Tuning a minibinder against a cupin domain

The target is a cupin type-2 domain-containing protein from Pezizomycotina.

Target sequence: MTRSITTHDANGTAGSVCRIVDIGPDVTSAMHRTFSIDYGVVLEGEVELILDSEETRRLKRGDMAIQRGTNHAWRNVTRTVDENGQRAGWARMLYVLLPILPLQLEGGERLTESVDGMGVARST

Starting binder sequence: QILKKKKFEIKFGGINIRVEISLYPDPDDEDEINIPILLRPDDDNPEDDEDIIEILFEVIQQVMQIILNL

This is the structural model for those sequences.
């Protein structure tokens, strides 16, 4: 189950997302890319963050991950089982997705320029 | 492949937080480096979701400072 709140700026451009996601027993989400700065925290259960580097990272209740524009998946690895030995534990995540902001360094716009040059259009 | 991994601790609101930062090239854009950051508060069983969410909001407010202090 997913519950979310989305905000928009005055021009109707999507701004922020605050989302609670319940991940069923032994479920892995589809690999997908977000175009945001993603903050995720585990509220219940245990999960594995599967990165597009092919590495994984295990997170338990209270652990957090911050990602910017990665292709990733979440796997519920909660070890709770029912009386038949089958996985029965749910995981719950709170996600906050914010627009990708330029770094506030000298110039202020340089990181945004790098993101624009990611070559998405060039690779076609 | 992971180019670099750093581990250290920080403190938010009196709670120690173990941090792991990984750097790896974006498979779809060779000019871009991805930097996932993992934060593990030093509390094995937080009692209330409100405490966890409070730390999350501290992290969101401080994320740029965390990155710049690497």
């Amino acid at each position: 189950m997913t519950r979310s709140i989305t905000t928009h700026d005055a021009n109707g451009t999507a701004g922020s997302v605050c989302r609670i996601v319940d991940i069923g027993p032994d479920v892995t989400s589809a690999m997908h890319r977000t175009f945001s700065i993603d903050y995720g925290v585990v509220l219940e259960g245990e999960v594995e963050l599967i990165l597009d580097s092919e590495e994984t990272r295990r997170l338990k209740r209270g652990d957090m991950a911050i990602q910017r524009g990665t292709n990733h998946a979440w796997r519920n690895v909660t070890r709770t089982v029912d009386e038949n030995g089958q996985r029965a534990g749910w995981a719950r995540m709170l996600y906050v997705l914010l627009p990708i902001l330029p770094l506030q360094l000298e110039g202020g716009e340089r990181l945004t320029e790098s993101v624009d040059g990611m070559g998405v259009a060039r690779s076609t | 492949q992971i180019l670099k991994k750093k581990k250290f601790e920080i403190k938010f609101g009196g709670i120690n937080i173990r941090v792991e930062i990984s750097l790896y090239p974006d498979p779809d854009d060779e000019d871009e480096i991805n930097i996932p950051i993992l934060l593990r508060p030093d509390d094995d069983n937080p009692e209330d979701d409100e405490d966890i969410i409070e730390i999350l909001f501290e992290v969101i407010q401080q994320v740029m400072q965390i990155i710049l202090n690497l």

Every structure and binding outcome here is a computed prediction, with no experimental measurement behind it.

Would swapping the starting binder, our first parent sequence, for a mutant with Glu32 to Asp, Glu47 to Lys and Val59 to Thr improve binding?

Result: No, a predicted setback. Asp32 keeps the salt bridge to target Arg68, and position 47 still only grazes target Arg61. Val59 rested against target Ile66, whereas Thr59 merely brushes target Met64, so a polar group in this greasy patch may be the cost. Binder Pro46 also loses its backbone hydrogen bond to target Arg61.

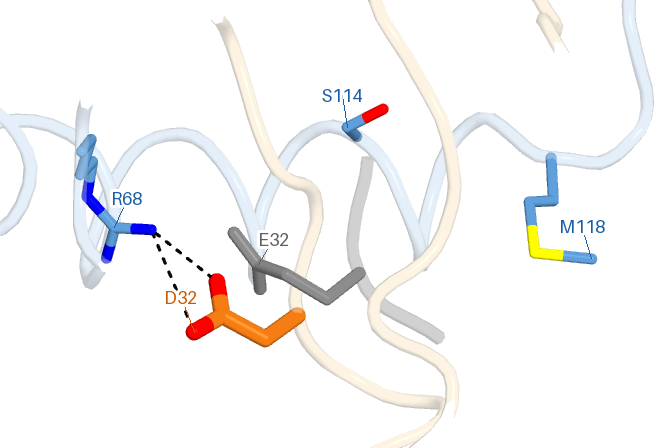
Glu32 to Asp beside target Arg68, Ser114 and Met118, with the old side chain gray, the new one orange and target residues blue. Throughout, dashed lines are the polar contacts of just the one model drawn; the description keeps to bonds found in a majority of the models.

Does changing Ile37 to Val and Val63 to Leu do anything to binding at all?

Result: Not really, it is predicted to be neutral, and the parent sequence stays. Val37 preserves both the backbone hydrogen bond and the packing with target Ile66. In the binder's helix, position 63 trades target Tyr39 for Ile66, plausibly an even exchange.

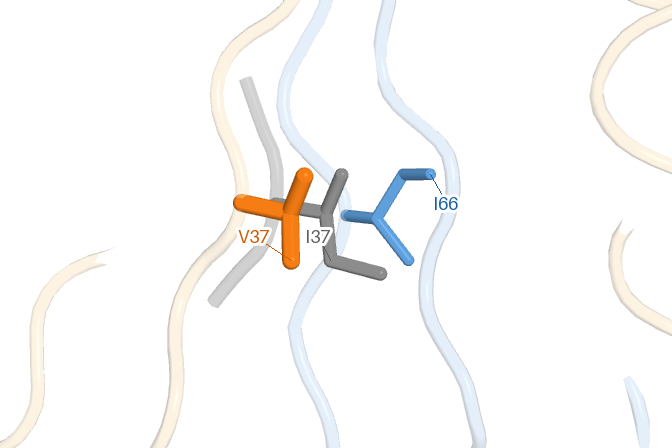
Ile37 to Val beside target Ile66.

Does pairing Ile37 to Val with Leu56 to Val raise binding?

Result: It doesn't; it lowers predicted binding, and the mutant cannot be placed reliably. Since Val37 was just tolerated, suspicion falls on Val56, probably too short to reach target Met64 and Leu94 from the helix as leucine does.

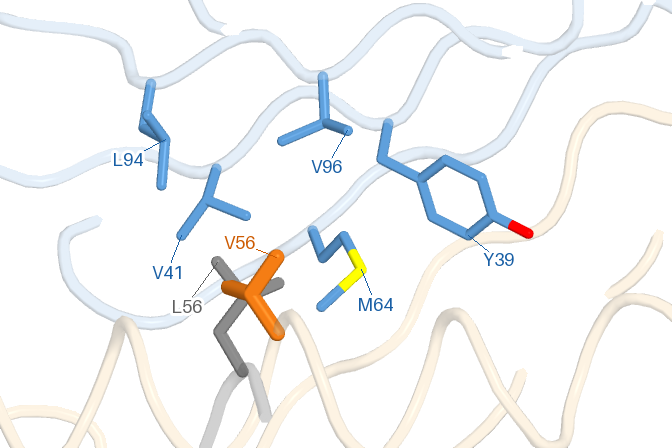
Leu56 to Val among target Tyr39, Val41, Met64, Leu94 and Val96.

Does binding get worse or better with Asp26 to Val and Asp44 to Gly?

Result: Much worse, the prediction says, with no dependable bound structure. In the parent sequence these loop aspartates form salt bridges with target Arg33 and Lys60, respectively. Removing the charges may explain the drop, though neither change is tested alone.

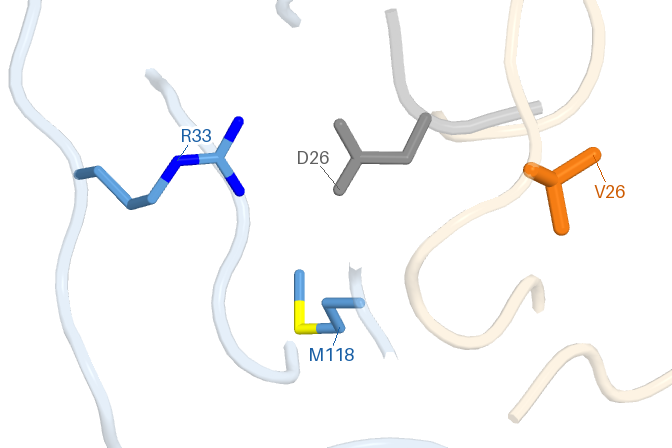
Asp26 to Val, laid onto the parent's pose, near target Arg33 and Met118.

Can Ile35 to Val with Ile37 to Val be regarded as beneficial for engaging the target?

Result: Yes, it is predicted to be beneficial, and this mutant becomes the parent sequence. Both positions lie in the binder's third strand and keep their relationship with target Ile66, while binder Pro36 loses contact with target Leu51. Valine suits strands, but the contacts don't explain the gain.

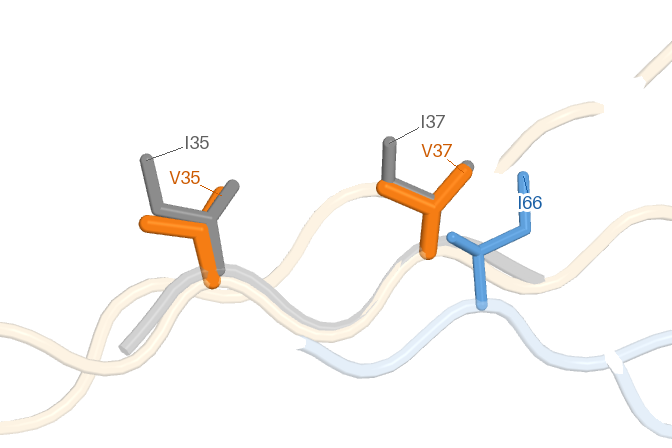
Ile35 to Val and Ile37 to Val beside target Ile66.

Would adopting Pro27 to Ile and Asp44 to Glu improve on the parent sequence?

Result: No, a large predicted setback, leaving the binding mode uncertain. Pro27 lay against target Asp52, and Asp44 paired with target Lys60. Glutamate keeps the charge, so its extra length or the loss of proline's stiffness may unsettle these loops.

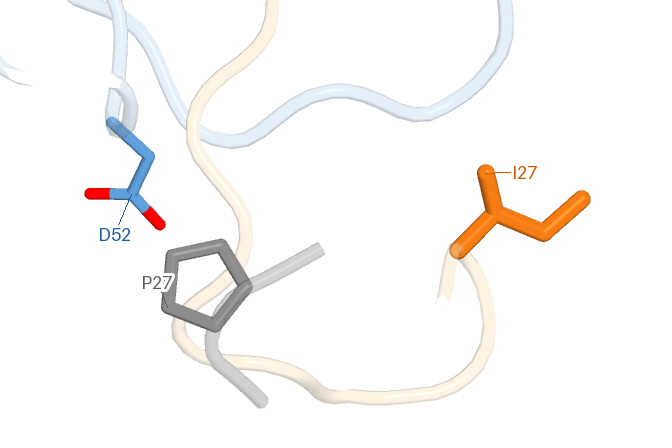
Pro27 to Ile, laid onto the parent's pose, beside target Asp52.

Do Asp26 to Glu and Asn34 to Tyr affect binding at all?

Result: Yes, they greatly weaken predicted binding, and no trustworthy complex emerges. Asp26 bridged to target Arg33, while Asn34, in the third strand, sat against target Thr70. Both replacements are larger and may fit poorly.

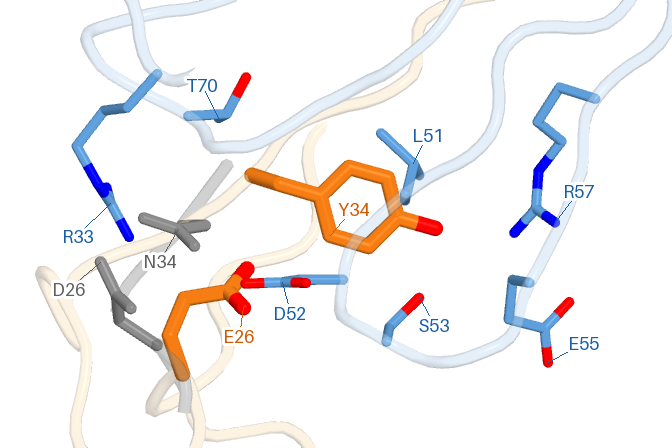
Asn34 to Tyr and Asp26 to Glu, laid onto the parent's pose, near target Arg33, Asp52 and Thr70.

Does combining Ile2 to Tyr, Asp44 to Glu and Asp49 to Lys raise binding?

Result: It doesn't; predicted binding falls sharply, with no reliable placement. Ile2 touched target Glu55, and the aspartates paired with target Lys60 and Arg61. Lys49 would face Arg61 with a like charge, a plausible culprit among the three.

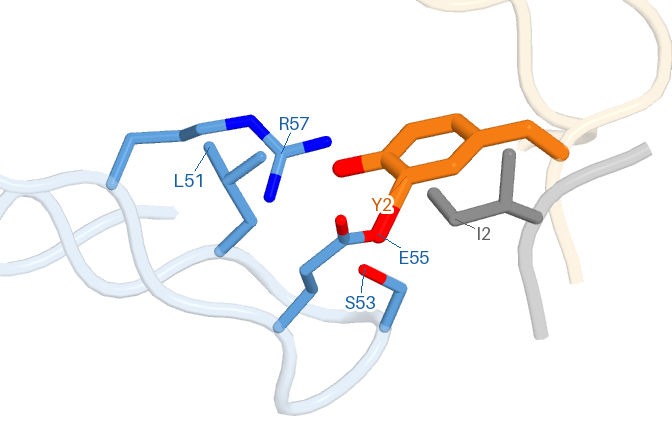
Ile2 to Tyr near target Leu51, Ser53, Glu55 and Arg57.

Is binding worse or better with Lys5 to Arg and Asn45 to Pro?

Result: Better, by prediction, and both changes join the parent sequence. In the first strand, Arg5 remains near target Arg57 but adds a salt bridge to target Glu55. Pro45 leans on target Arg61, where asparagine had no lasting contact, and may stiffen its loop. Binder Asp44 loses its bridge to target Lys60, suggesting that this pairing is dispensable.

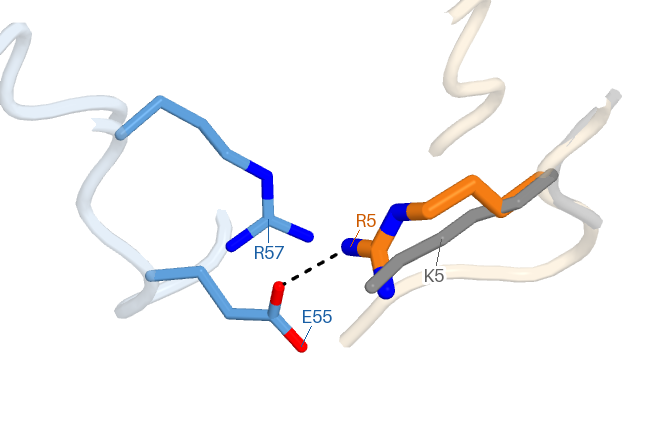
Lys5 to Arg beside target Glu55 and Arg57.

Can Pro45 to Trp, Asp49 to Val and Ile52 to Met be considered beneficial?

Result: No, they are predicted to be highly detrimental, and the pose becomes uncertain. All three original residues met target Arg61, and Asp49 and Ile52 also touched target Leu43. Adding bulk while removing the acid probably disrupts this cluster.

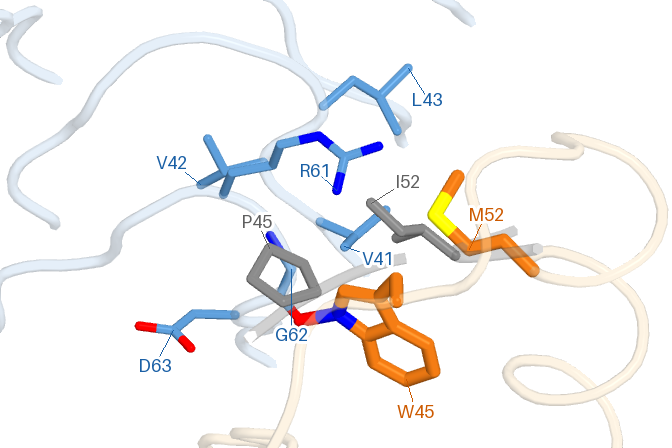
Ile52 to Met and Pro45 to Trp near target Leu43, Arg61 and Gly62.

Would a mutant with Asn34 to Gly and Arg40 to Lys improve on the parent sequence?

Result: No, a major computed setback. Lys40 keeps the hydrogen bond to target Arg58's backbone and gains a salt bridge with target Asp63, but Gly34 only skims target Thr70. The binder shifts, and its Ile2 and Arg5 lose target Glu55. Flexible glycine may loosen the third strand.

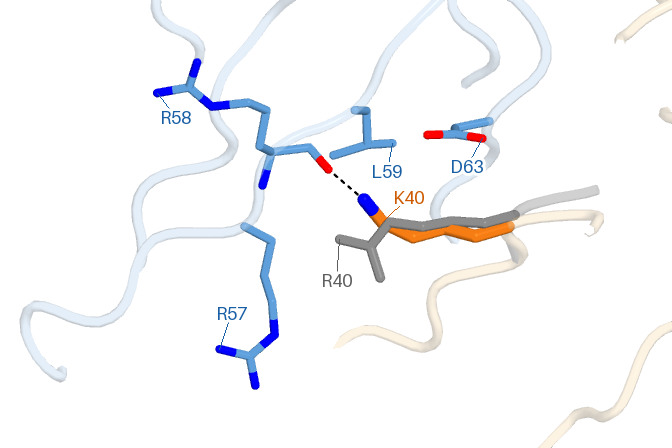
Arg40 to Lys near target Arg58 and Asp63.

Do Val37 to Phe and Pro41 to Asp do anything to binding?

Result: Yes, they weaken modelled binding severely. Phe37 retains the backbone bond to target Ile66 and packs against it, but Asp41 gives up proline's contacts with target Gly62 and Met64. The binder again shifts and loses target Glu55. Either the ring's bulk or the new charge could be responsible.

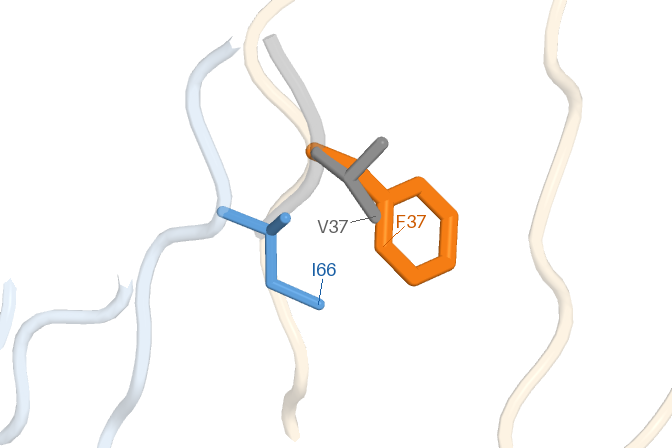
Val37 to Phe beside target Ile66.

Do Asp49 to Leu and Leu56 to Met raise binding?

Result: They don't; they lower predicted binding greatly. Met56 keeps leucine's partners and adds target Val96. Leu49 still touches target Leu43 but cannot form the salt bridge to Arg61, and binder Ile52 and Ile55 lose contacts too. The missing charge is the likelier cause.

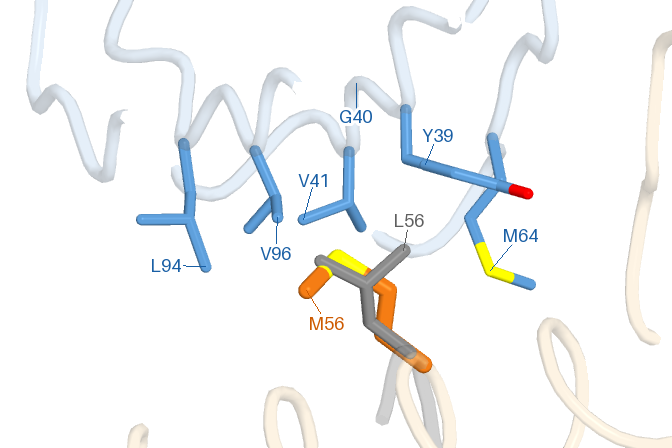
Leu56 to Met among target Val41, Met64, Leu94 and Val96.

Does binding get worse or better with Leu38 to Glu and Pro45 to Met?

Result: Far worse is the prediction, without a credible bound arrangement. Leu38 lay against target Arg57 and Ala65, and Pro45 against target Arg61. Glutamate could in principle pair with arginine, but this strand site may need a nonpolar group, and methionine lacks proline's rigidity.

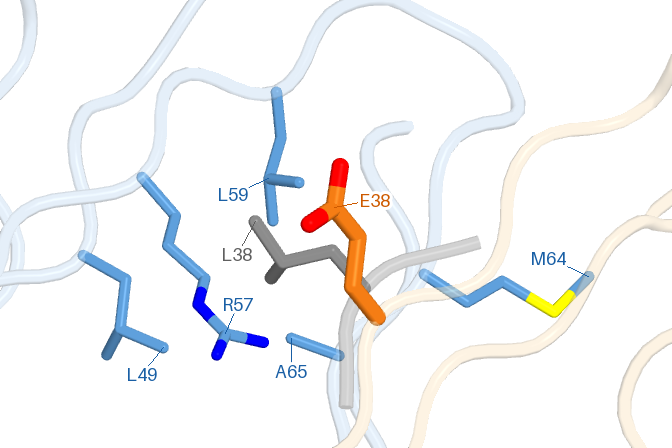
Leu38 to Glu near target Arg57, Leu59 and Ala65.

Can Pro27 to Tyr with Leu39 to Phe be regarded as beneficial?

Result: No, the pair is computed to be very detrimental, and its placement is unresolved. Leu39 bonded to the backbone of target Met64 and nestled against Met64 and Ile66, where a ring may crowd the strand pairing. Replacing Pro27 beside target Asp52 may also contribute.

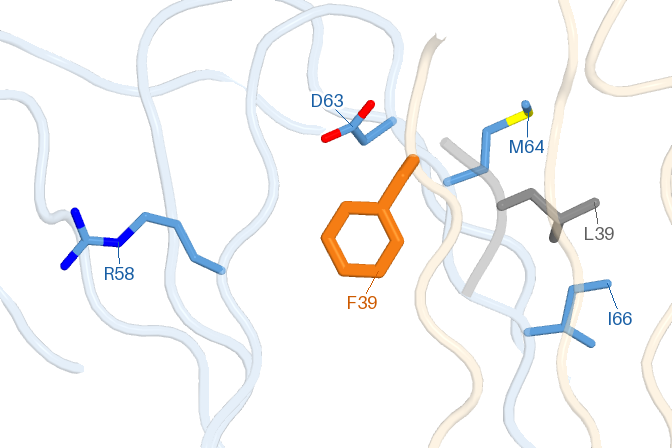
Leu39 to Phe, laid onto the parent's pose, near target Met64 and Ile66.

Would swapping in Pro36 to Val, Arg40 to Lys and Met64 to Lys improve the binder?

Result: Yes, a predicted improvement, and all three are kept. Val36 holds proline's contact with target Leu51, while binder Val35 gains a backbone hydrogen bond with target Arg68 and binder Ile33 reaches target Leu103. Removing proline plausibly lets the strands pair further. Binder Lys64 only grazes the target. Lys40 again bridges to target Asp63, which suggests that Gly34 drove the earlier setback.

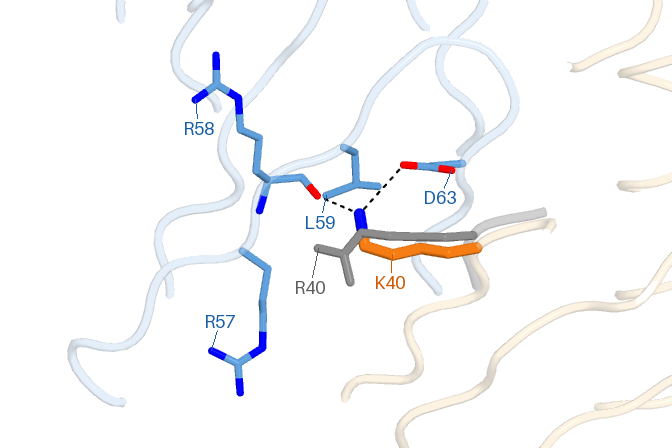
Arg40 to Lys beside target Arg57, Arg58, Leu59 and Asp63.

This mutant is the best overall, predicted to bind far better than the starting binder. It carries Lys5 to Arg, Ile35 to Val, Pro36 to Val, Ile37 to Val, Arg40 to Lys, Asn45 to Pro and Met64 to Lys.

Final sequence: QILKRKKFEIKFGGINIRVEISLYPDPDDEDEINVVVLLKPDDDPPEDDEDIIEILFEVIQQVKQIILNL

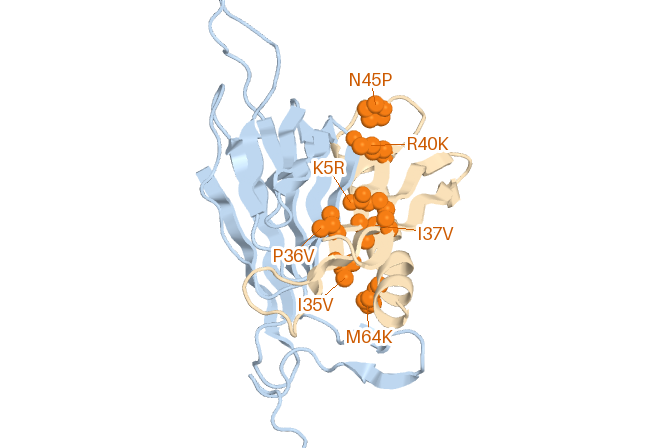
The whole final complex, with the target pale blue, the binder pale orange and side chains that differ from the start as orange spheres.

The predictions favor a binder strand that pairs backbone to backbone with target Met64, Ile66 and Arg68. They prefer compact valines at binder positions 35 to 37, leucines at 38 and 39, and a positive residue at 40 facing target Asp63. Alongside, the helix covers the target's hydrophobic surface with aliphatic side chains at 52, 55, 56, 59 and 60.

Around this core they favor complementary charges: binder Asp49 for target Arg61, binder Asp26 for target Arg33, and binder Arg5 for target Glu55. Every mutant replacing binder Asp26, Pro27, Asn34, Pro41, Asp44, Pro45 or Asp49 fares much worse, although always alongside other changes. With that caveat, the predictions advise against removing those acids and prolines, putting glycine or aromatic rings in the pairing strand, or making the helix's core contacts shorter or more polar.